A nanobody against a MarR family transcriptional regulator

Target, the MarR family regulator from Sphingobacteriaceae: MALYRKECMPLGRNAIEVMLYAYGKPGITLSEVSRNLLHCNISQTKRTINTLVSKGVFWSFGYGKKGKPKRFYLSEEGNKHASVYLSFLNAE

Starting nanobody, numbered sequentially along the chain: QVQLVESGGSLVQPGGSLRLSCAASGRTFSIDVIGWFRQAPGKEREFVAAILWSGGITNYADSAKGRFTLSRDNTKNTVYLQMNSLKPDDTAVYYCAASDTPGDVNDPENYKYWGQGTQVTVSS

Modelled complex:
Amino acid sequence: MALYRKECMPLGRNAIEVMLYAYGKPGITLSEVSRNLLHCNISQTKRTINTLVSKGVFWSFGYGKKGKPKRFYLSEEGNKHASVYLSFLNAE
Amino acid sequence: QVQLVESGGSLVQPGGSLRLSCAASGRTFSIDVIGWFRQAPGKEREFVAAILWSGGITNYADSAKGRFTLSRDNTKNTVYLQMNSLKPDDTAVYYCAASDTPGDVNDPENYKYWGQGTQVTVSS
């Protein structure tokens, strides 16, 4: 019987988790998030990160060549949004 | 609304060093990234280095890594590009650019504000 990867959490939920994961970090990669945070297939993880870029949450750097993956950095607005979420999570 | 002025371009010998400055004025509070690009004769404008406002994170093109250092002085709204171990291939007009809209740091089309450029010439 083949091993199956479970579906990821809904896209909006994944986007929040990725944003919070990136908070305080020098930059994140697609494969890092796929393996260590979301445990999703790479295609779903890419969709989540691209949504964050399109919403102005992330800057991207790099061309995505083998051995030199794109890195994604929280924008100033992304950092503000992440800090607000963290304050809500810590209020209780 | 944002004006950028580059300075420090000069003629230097191979192996030499040079420090470029980019002074920003106007509505500088809206800037999210400042980048350096260069254009040699007959070539397209290429990315050199950028500093992200969030956390002061710097990113370098492969051609610049290990030789160029980007830094900023927040008190003067100025970004510096220290260029060491210069080679003839580094000869170009160097442009400072700024953006207030997140996107691909490498892509000059994501930069809204541009300086007039400063010439760097590396020759014997």

All structures and binding effects here are computed rather than measured, and they may be mistaken.

1. G103M, in CDR3, is predicted to destabilize the complex. It replaces glycine with a long, flexible hydrophobic side chain. Neither the starting design nor this candidate has a reliable pose, so the comparison is uncertain and no contact explains it. The starting design remains the current lead.

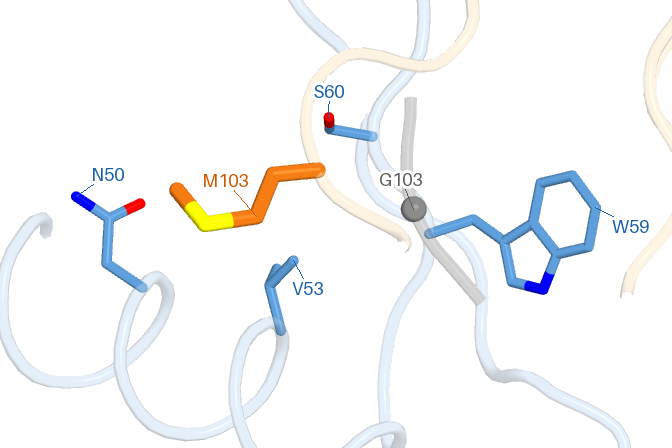
G103M near target Asn50, Val53, Trp59 and Ser60, with the old side chain in gray, the new one in orange and the target in blue. These views use one predicted model apiece and draw its polar contacts as dashes; the text goes by what most predictions agree on, which may be fewer bonds.

2. G103L puts a branched hydrophobic residue at the same position and is also predicted to destabilize the complex. The pose is again unresolved, so the same doubt applies. Both replacements restrict the backbone more than glycine does, which may matter in this loop. Gly103 stays.

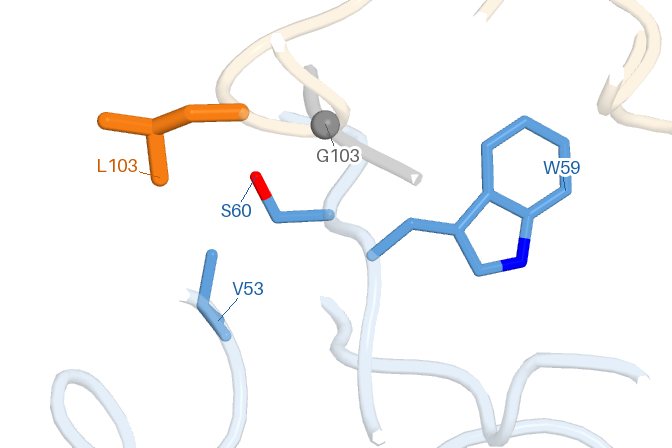
G103L with target Val53, Trp59 and Ser60.

3. S99R, near the start of CDR3, is predicted to destabilize the complex. A small polar side chain becomes a long, positively charged one, but with no dependable placement before or after, the result is tentative and its cause unknown. The mutation is dropped.

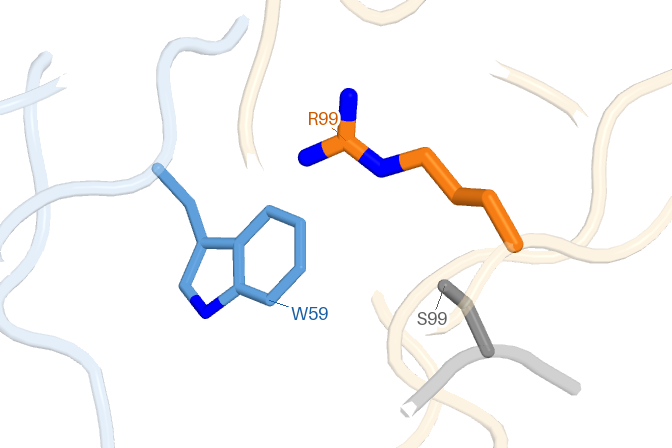
S99R beside target Trp59.

4. D32E, in CDR1, is predicted to stabilize the complex greatly. The nanobody now takes a defined pose, in which Glu32 hydrogen-bonds to target Trp59 and to the backbone of target Glu76, and rests against Trp59, Ser75 and Glu76. Glutamate keeps aspartate's charge but is one methylene longer, and that reach probably lets it make these bonds. The gain comes despite the nearby negative charge of Glu76. This candidate becomes the current lead.

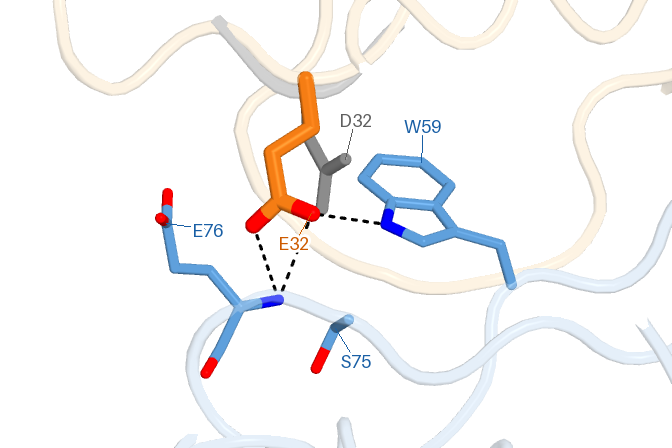
D32E with target Trp59, Ser75 and Glu76, the old binder superimposed on the new pose.

5. P102M, in CDR3, is predicted to destabilize the complex severely. In the current lead, Pro102 nestles against target Gly56, Trp59 and Ser75, whereas the methionine candidate has no reliable pose. Proline offers a compact nonpolar surface and also stiffens the loop. Methionine is hydrophobic too, but likely supplies neither the shape nor the rigidity. Pro102 is kept.

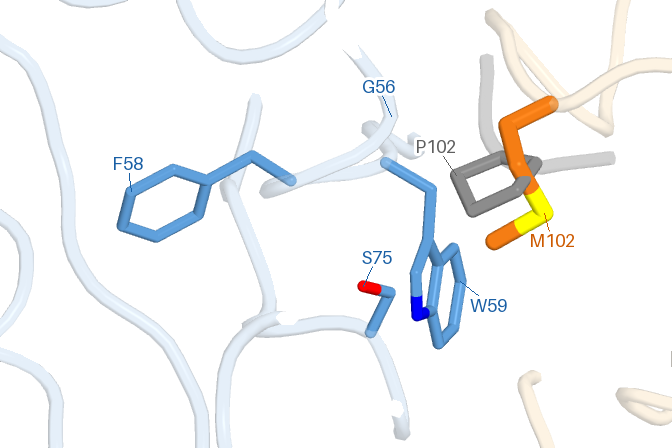
P102M among target Gly56, Phe58, Trp59 and Ser75.

6. E109R, later in CDR3, is predicted to leave the stability of the complex about unchanged. Neither glutamate nor arginine makes a persistent contact with the target, which probably explains why even a charge reversal matters so little. The current lead is retained.

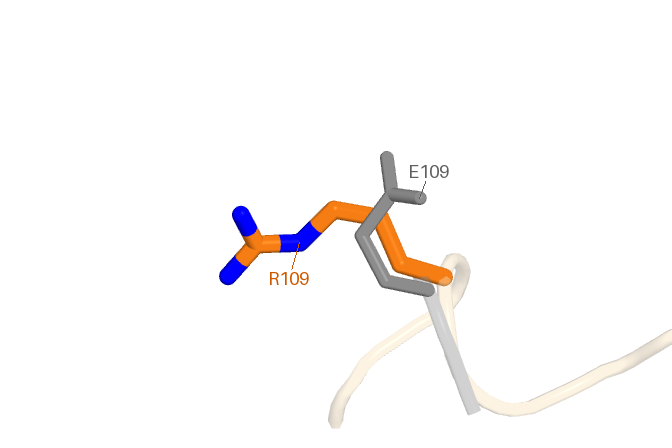
E109R, with no target residue close enough to be drawn.

7. N106Y, in CDR3, is predicted to destabilize the complex strongly. Asn106 hydrogen-bonds to the backbone of target Gly62 and lies against target Tyr63. With tyrosine in its place, the pose becomes uncertain. A large ring may simply not fit where the small amide approaches the target's main chain. The candidate is set aside.

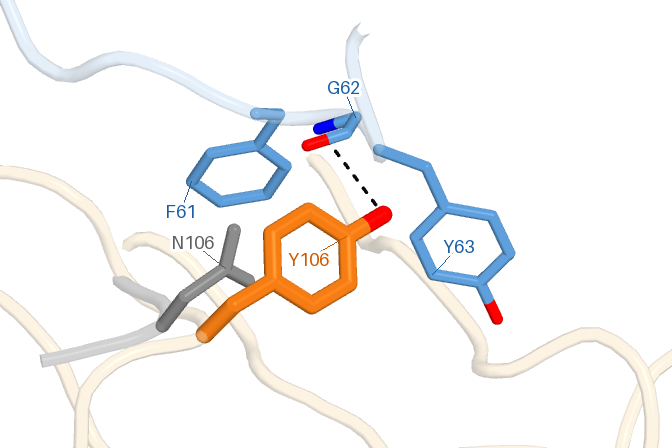
N106Y with target Phe61, Gly62 and Tyr63.

8. L52S, in CDR2, brings a large predicted destabilization of the complex. Leu52 sits against the rings of target Phe61 and Tyr73, and the serine version has no well-defined pose. Serine is short and polar, so it presumably leaves uncovered an aromatic surface that leucine shields from water. Leu52 stays.

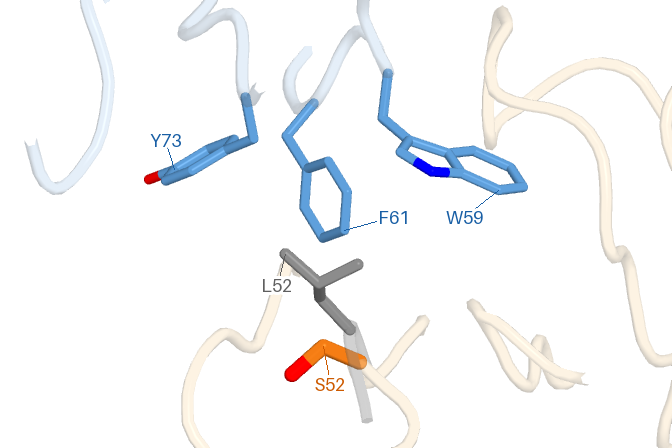
L52S with target Trp59, Phe61 and Tyr73, the variant superimposed on the earlier pose.

9. A50R, also in CDR2, is predicted to destabilize the complex sharply. Ala50 only grazes target Phe61, yet arginine here leaves the nanobody without a dependable placement. A light contact need not mean spare room, and arginine probably forces bulk and charge into a tight, nonpolar spot. The mutation is not kept.

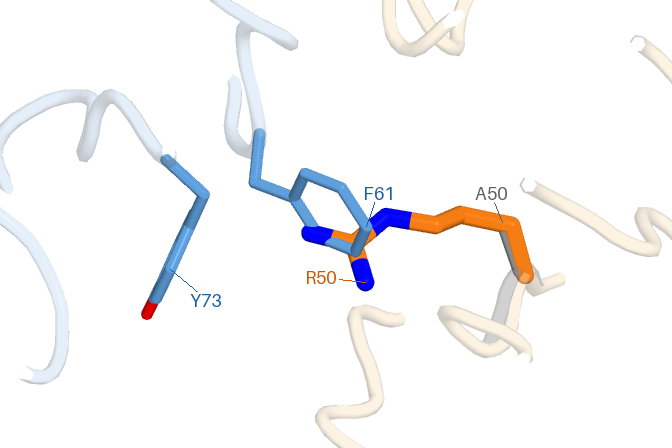
A50R near target Phe61 and Tyr73, the variant superimposed on the earlier pose.

10. G103L, now on the lead carrying D32E, is predicted to destabilize the complex greatly. In this lead, the backbone of Gly103 hydrogen-bonds to the backbone of target Ser60, and with leucine the pose is lost. Such pairing needs the main chains to come close, so a side chain may obstruct it or disfavor the required loop shape. That would also fit the earlier methionine and leucine results. Glycine is retained.

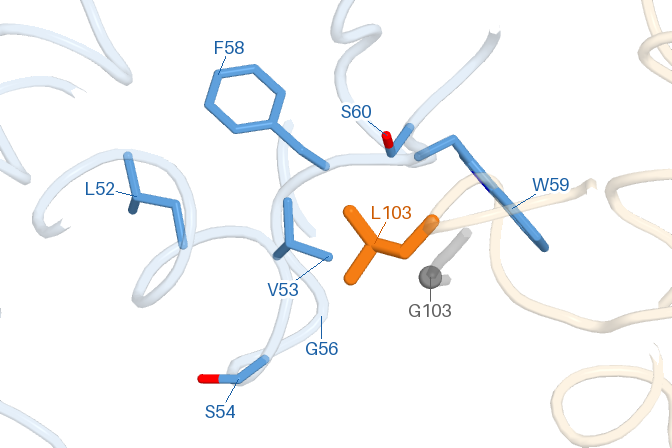
G103L with target residues including Val53, Gly56, Trp59 and Ser60, the variant superimposed on the earlier pose.

11. V105Q, in CDR3, is predicted to destabilize the complex. Val105 contacts both target Trp59 and Phe61 while its backbone pairs with that of Ser60. Glutamine keeps the pairing and the Phe61 contact and adds hydrogen bonds to the backbone of target Phe61 and Gly62, but it leaves Trp59. Elsewhere, binder Val33 reaches Phe61 and binder Asp104 forms a salt bridge with target Lys70. These additions apparently do not repay the loss of a nonpolar side chain spanning both rings. Val105 stays.

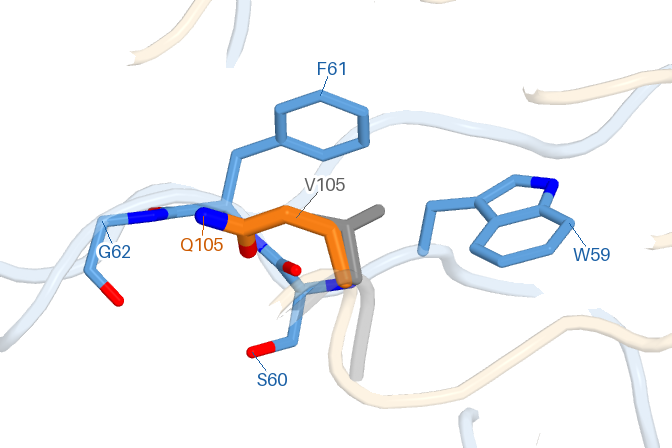
V105Q along target Trp59, Ser60, Phe61 and Gly62.

12. N59F, on the CDR2 side of the nanobody, is predicted to stabilize the complex. Binder Asn59 touches target Phe61, while phenylalanine covers both Phe61 and Tyr73, plausibly a better match for this aromatic patch. Framework Phe47 also joins in against Phe61, and binder Asp104 gains a hydrogen bond to target Ser60 and a salt bridge with target Lys70. Binder Glu32 moves off Ser75, binder Asp62 loses a salt bridge with target Lys65, and binder Lys65 no longer sits near the like charge of target Lys68. The gain may therefore partly reflect a wider adjustment. This candidate, with D32E + N59F, becomes the current lead.

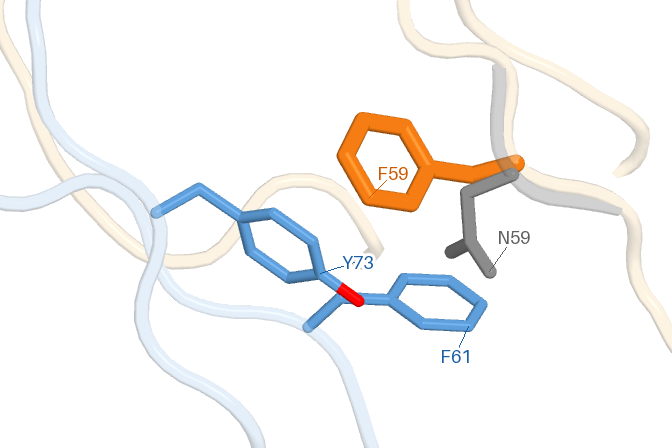
N59F against target Phe61 and Tyr73, the old binder superimposed on the new pose.

13. F59N + P102G + D104V + N106R is predicted to destabilize the complex severely. No reliable pose remains. The set removes the phenylalanine that covers target Phe61 and Tyr73, the proline against target Trp59, the aspartate paired with target Lys70 and the asparagine bonded to the backbone of target Gly62. Any of these could contribute, and their effects cannot be separated. None is carried forward.

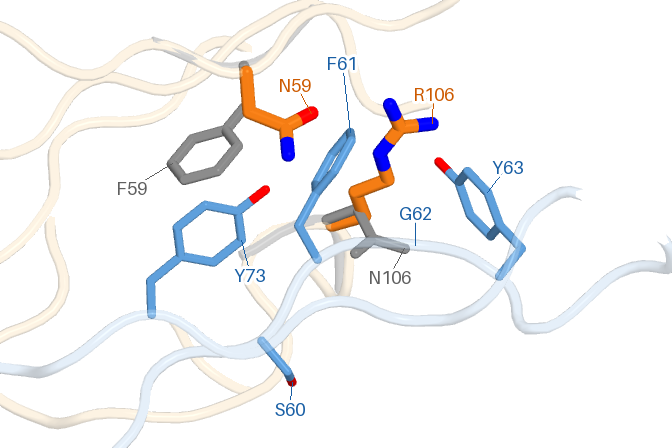
F59N + N106R with target Ser60, Phe61, Gly62, Tyr63 and Tyr73, the variant superimposed on the earlier pose.

14. P102W is predicted to destabilize the complex by a wide margin. Tryptophan still meets target Gly56 and Trp59 but gives up proline's contact with Ser75. Binder Glu32 also loses its hydrogen bonds to Trp59 and the Glu76 backbone, along with its packing against Glu76. The large ring seems to disturb the neighboring CDR1 anchor. Together with the methionine result, this suggests that the site needs proline's compact shape. Pro102 stays.

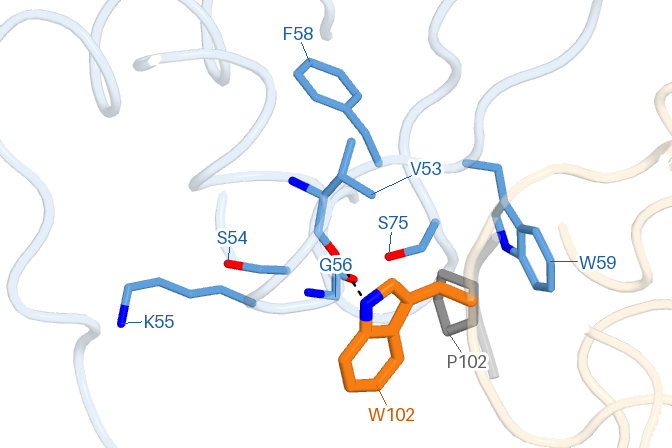
P102W among target residues including Gly56, Phe58, Trp59 and Ser75.

15. F29S + V33L + N106S + E109K is predicted to stabilize the complex. Binder positions 29, in CDR1, and 109 make no lasting target contact before or after. Leu33 lies against target Trp59, as valine did. Ser106 keeps asparagine's contact with target Phe61 but loses those with Tyr63 and the Gly62 backbone, and binder Asp104 lets go of target Ser60 and Lys70. The contacts do not explain the gain, and no single mutation can be credited, though the lost bonds appear dispensable. All of these mutations enter the current lead.

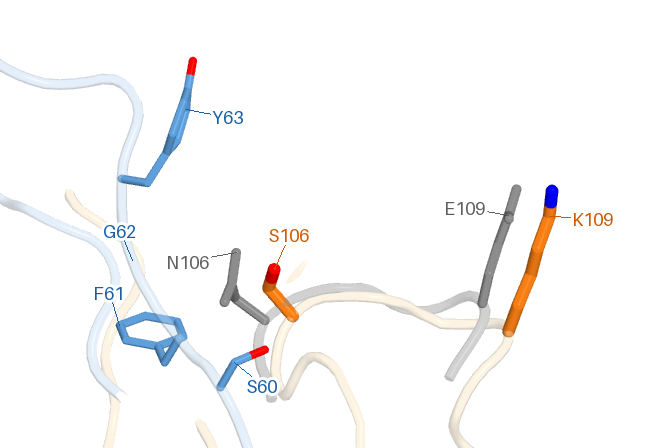
N106S + E109K, with target Ser60, Phe61, Gly62 and Tyr63 drawn.

16. I57L + F59Y + T101S + D104P is predicted to destabilize the complex greatly. In the current lead, CDR2 Ile57 rests on target Tyr73 and binder Phe59 on Phe61 and Tyr73, while Thr101 and Asp104 only brush target Trp59 and Ser60, respectively. The candidate has no trustworthy pose. Proline at 104 could distort the backbone between Gly103 and Val105, or the subtler changes could spoil the fit around Tyr73, but the cause is not isolated. The set is dropped.

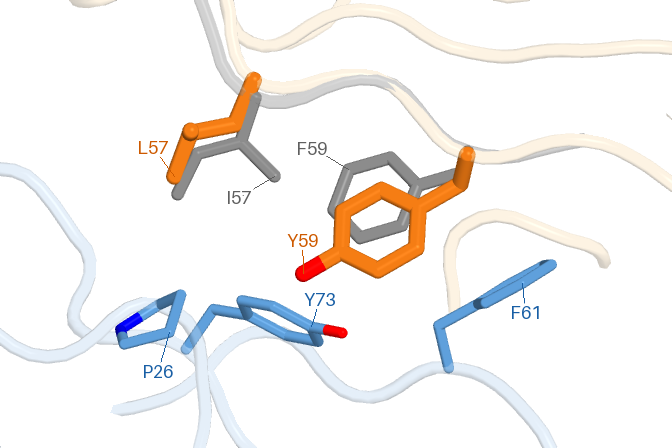
F59Y + I57L with target Pro26, Phe61 and Tyr73, the variant superimposed on the earlier pose.

17. S99I is predicted to destabilize the complex. Serine and isoleucine both lie against target Trp59, so the extra hydrophobic bulk finds no new partner. The contacts show no clear cause, although a preference for a small residue would also fit the tentative arginine result. Ser99 is kept.

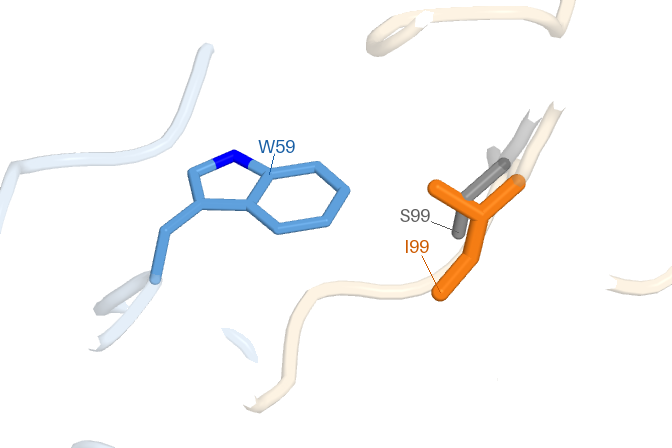
S99I beside target Trp59.

The best design overall is candidate 15, which carries F29S + D32E + V33L + N59F + N106S + E109K. It is predicted to form a far more stable complex than the starting design, with moderate confidence in the modelled interface.

Final nanobody: QVQLVESGGSLVQPGGSLRLSCAASGRTSSIELIGWFRQAPGKEREFVAAILWSGGITFYADSAKGRFTLSRDNTKNTVYLQMNSLKPDDTAVYYCAASDTPGDVSDPKNYKYWGQGTQVTVSS

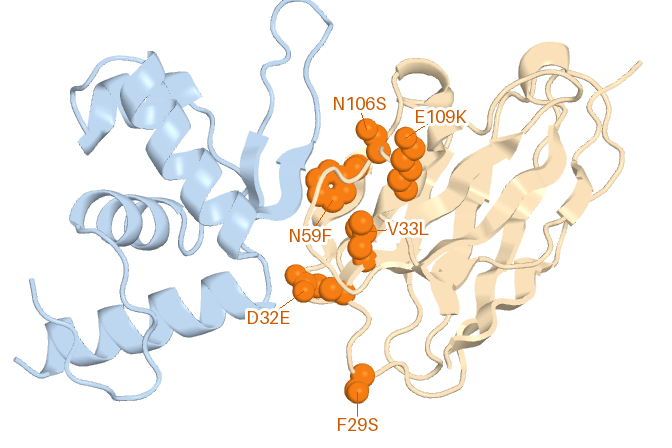
The whole final complex, with the target in pale blue, the binder in pale orange and side chains that differ from the start as orange spheres.

The predictions favor a binder that covers the aromatic surface formed by target Trp59, Phe61 and Tyr73. In the final model, binder Leu33, Leu52, Ser99, Pro102 and Val105 gather around Trp59, with Leu52 having shifted from its earlier partners. Binder Phe47, Phe59, Val105 and Ser106 meet Phe61, while Ile57 and Phe59 cover Tyr73. Nonpolar side chains are preferred at binder positions 52 and 105, and phenylalanine at 59.

The favored polar contacts depend on geometry. Binder position 32 does best with glutamate's reach toward Trp59 and the Glu76 backbone, and the main chain at Gly103 and Val105 pairs with target Ser60, supported by proline at 102 and glycine at 103. Framework Asp62 forms a salt bridge with target Lys68, though its value is untested, and charge at binder position 109 seems to matter little.

The predictions argue against bulky side chains at binder positions 50, 99, 102, 103 and 106, and against trading nonpolar contact with the target's rings for polar groups, even when those groups add hydrogen bonds.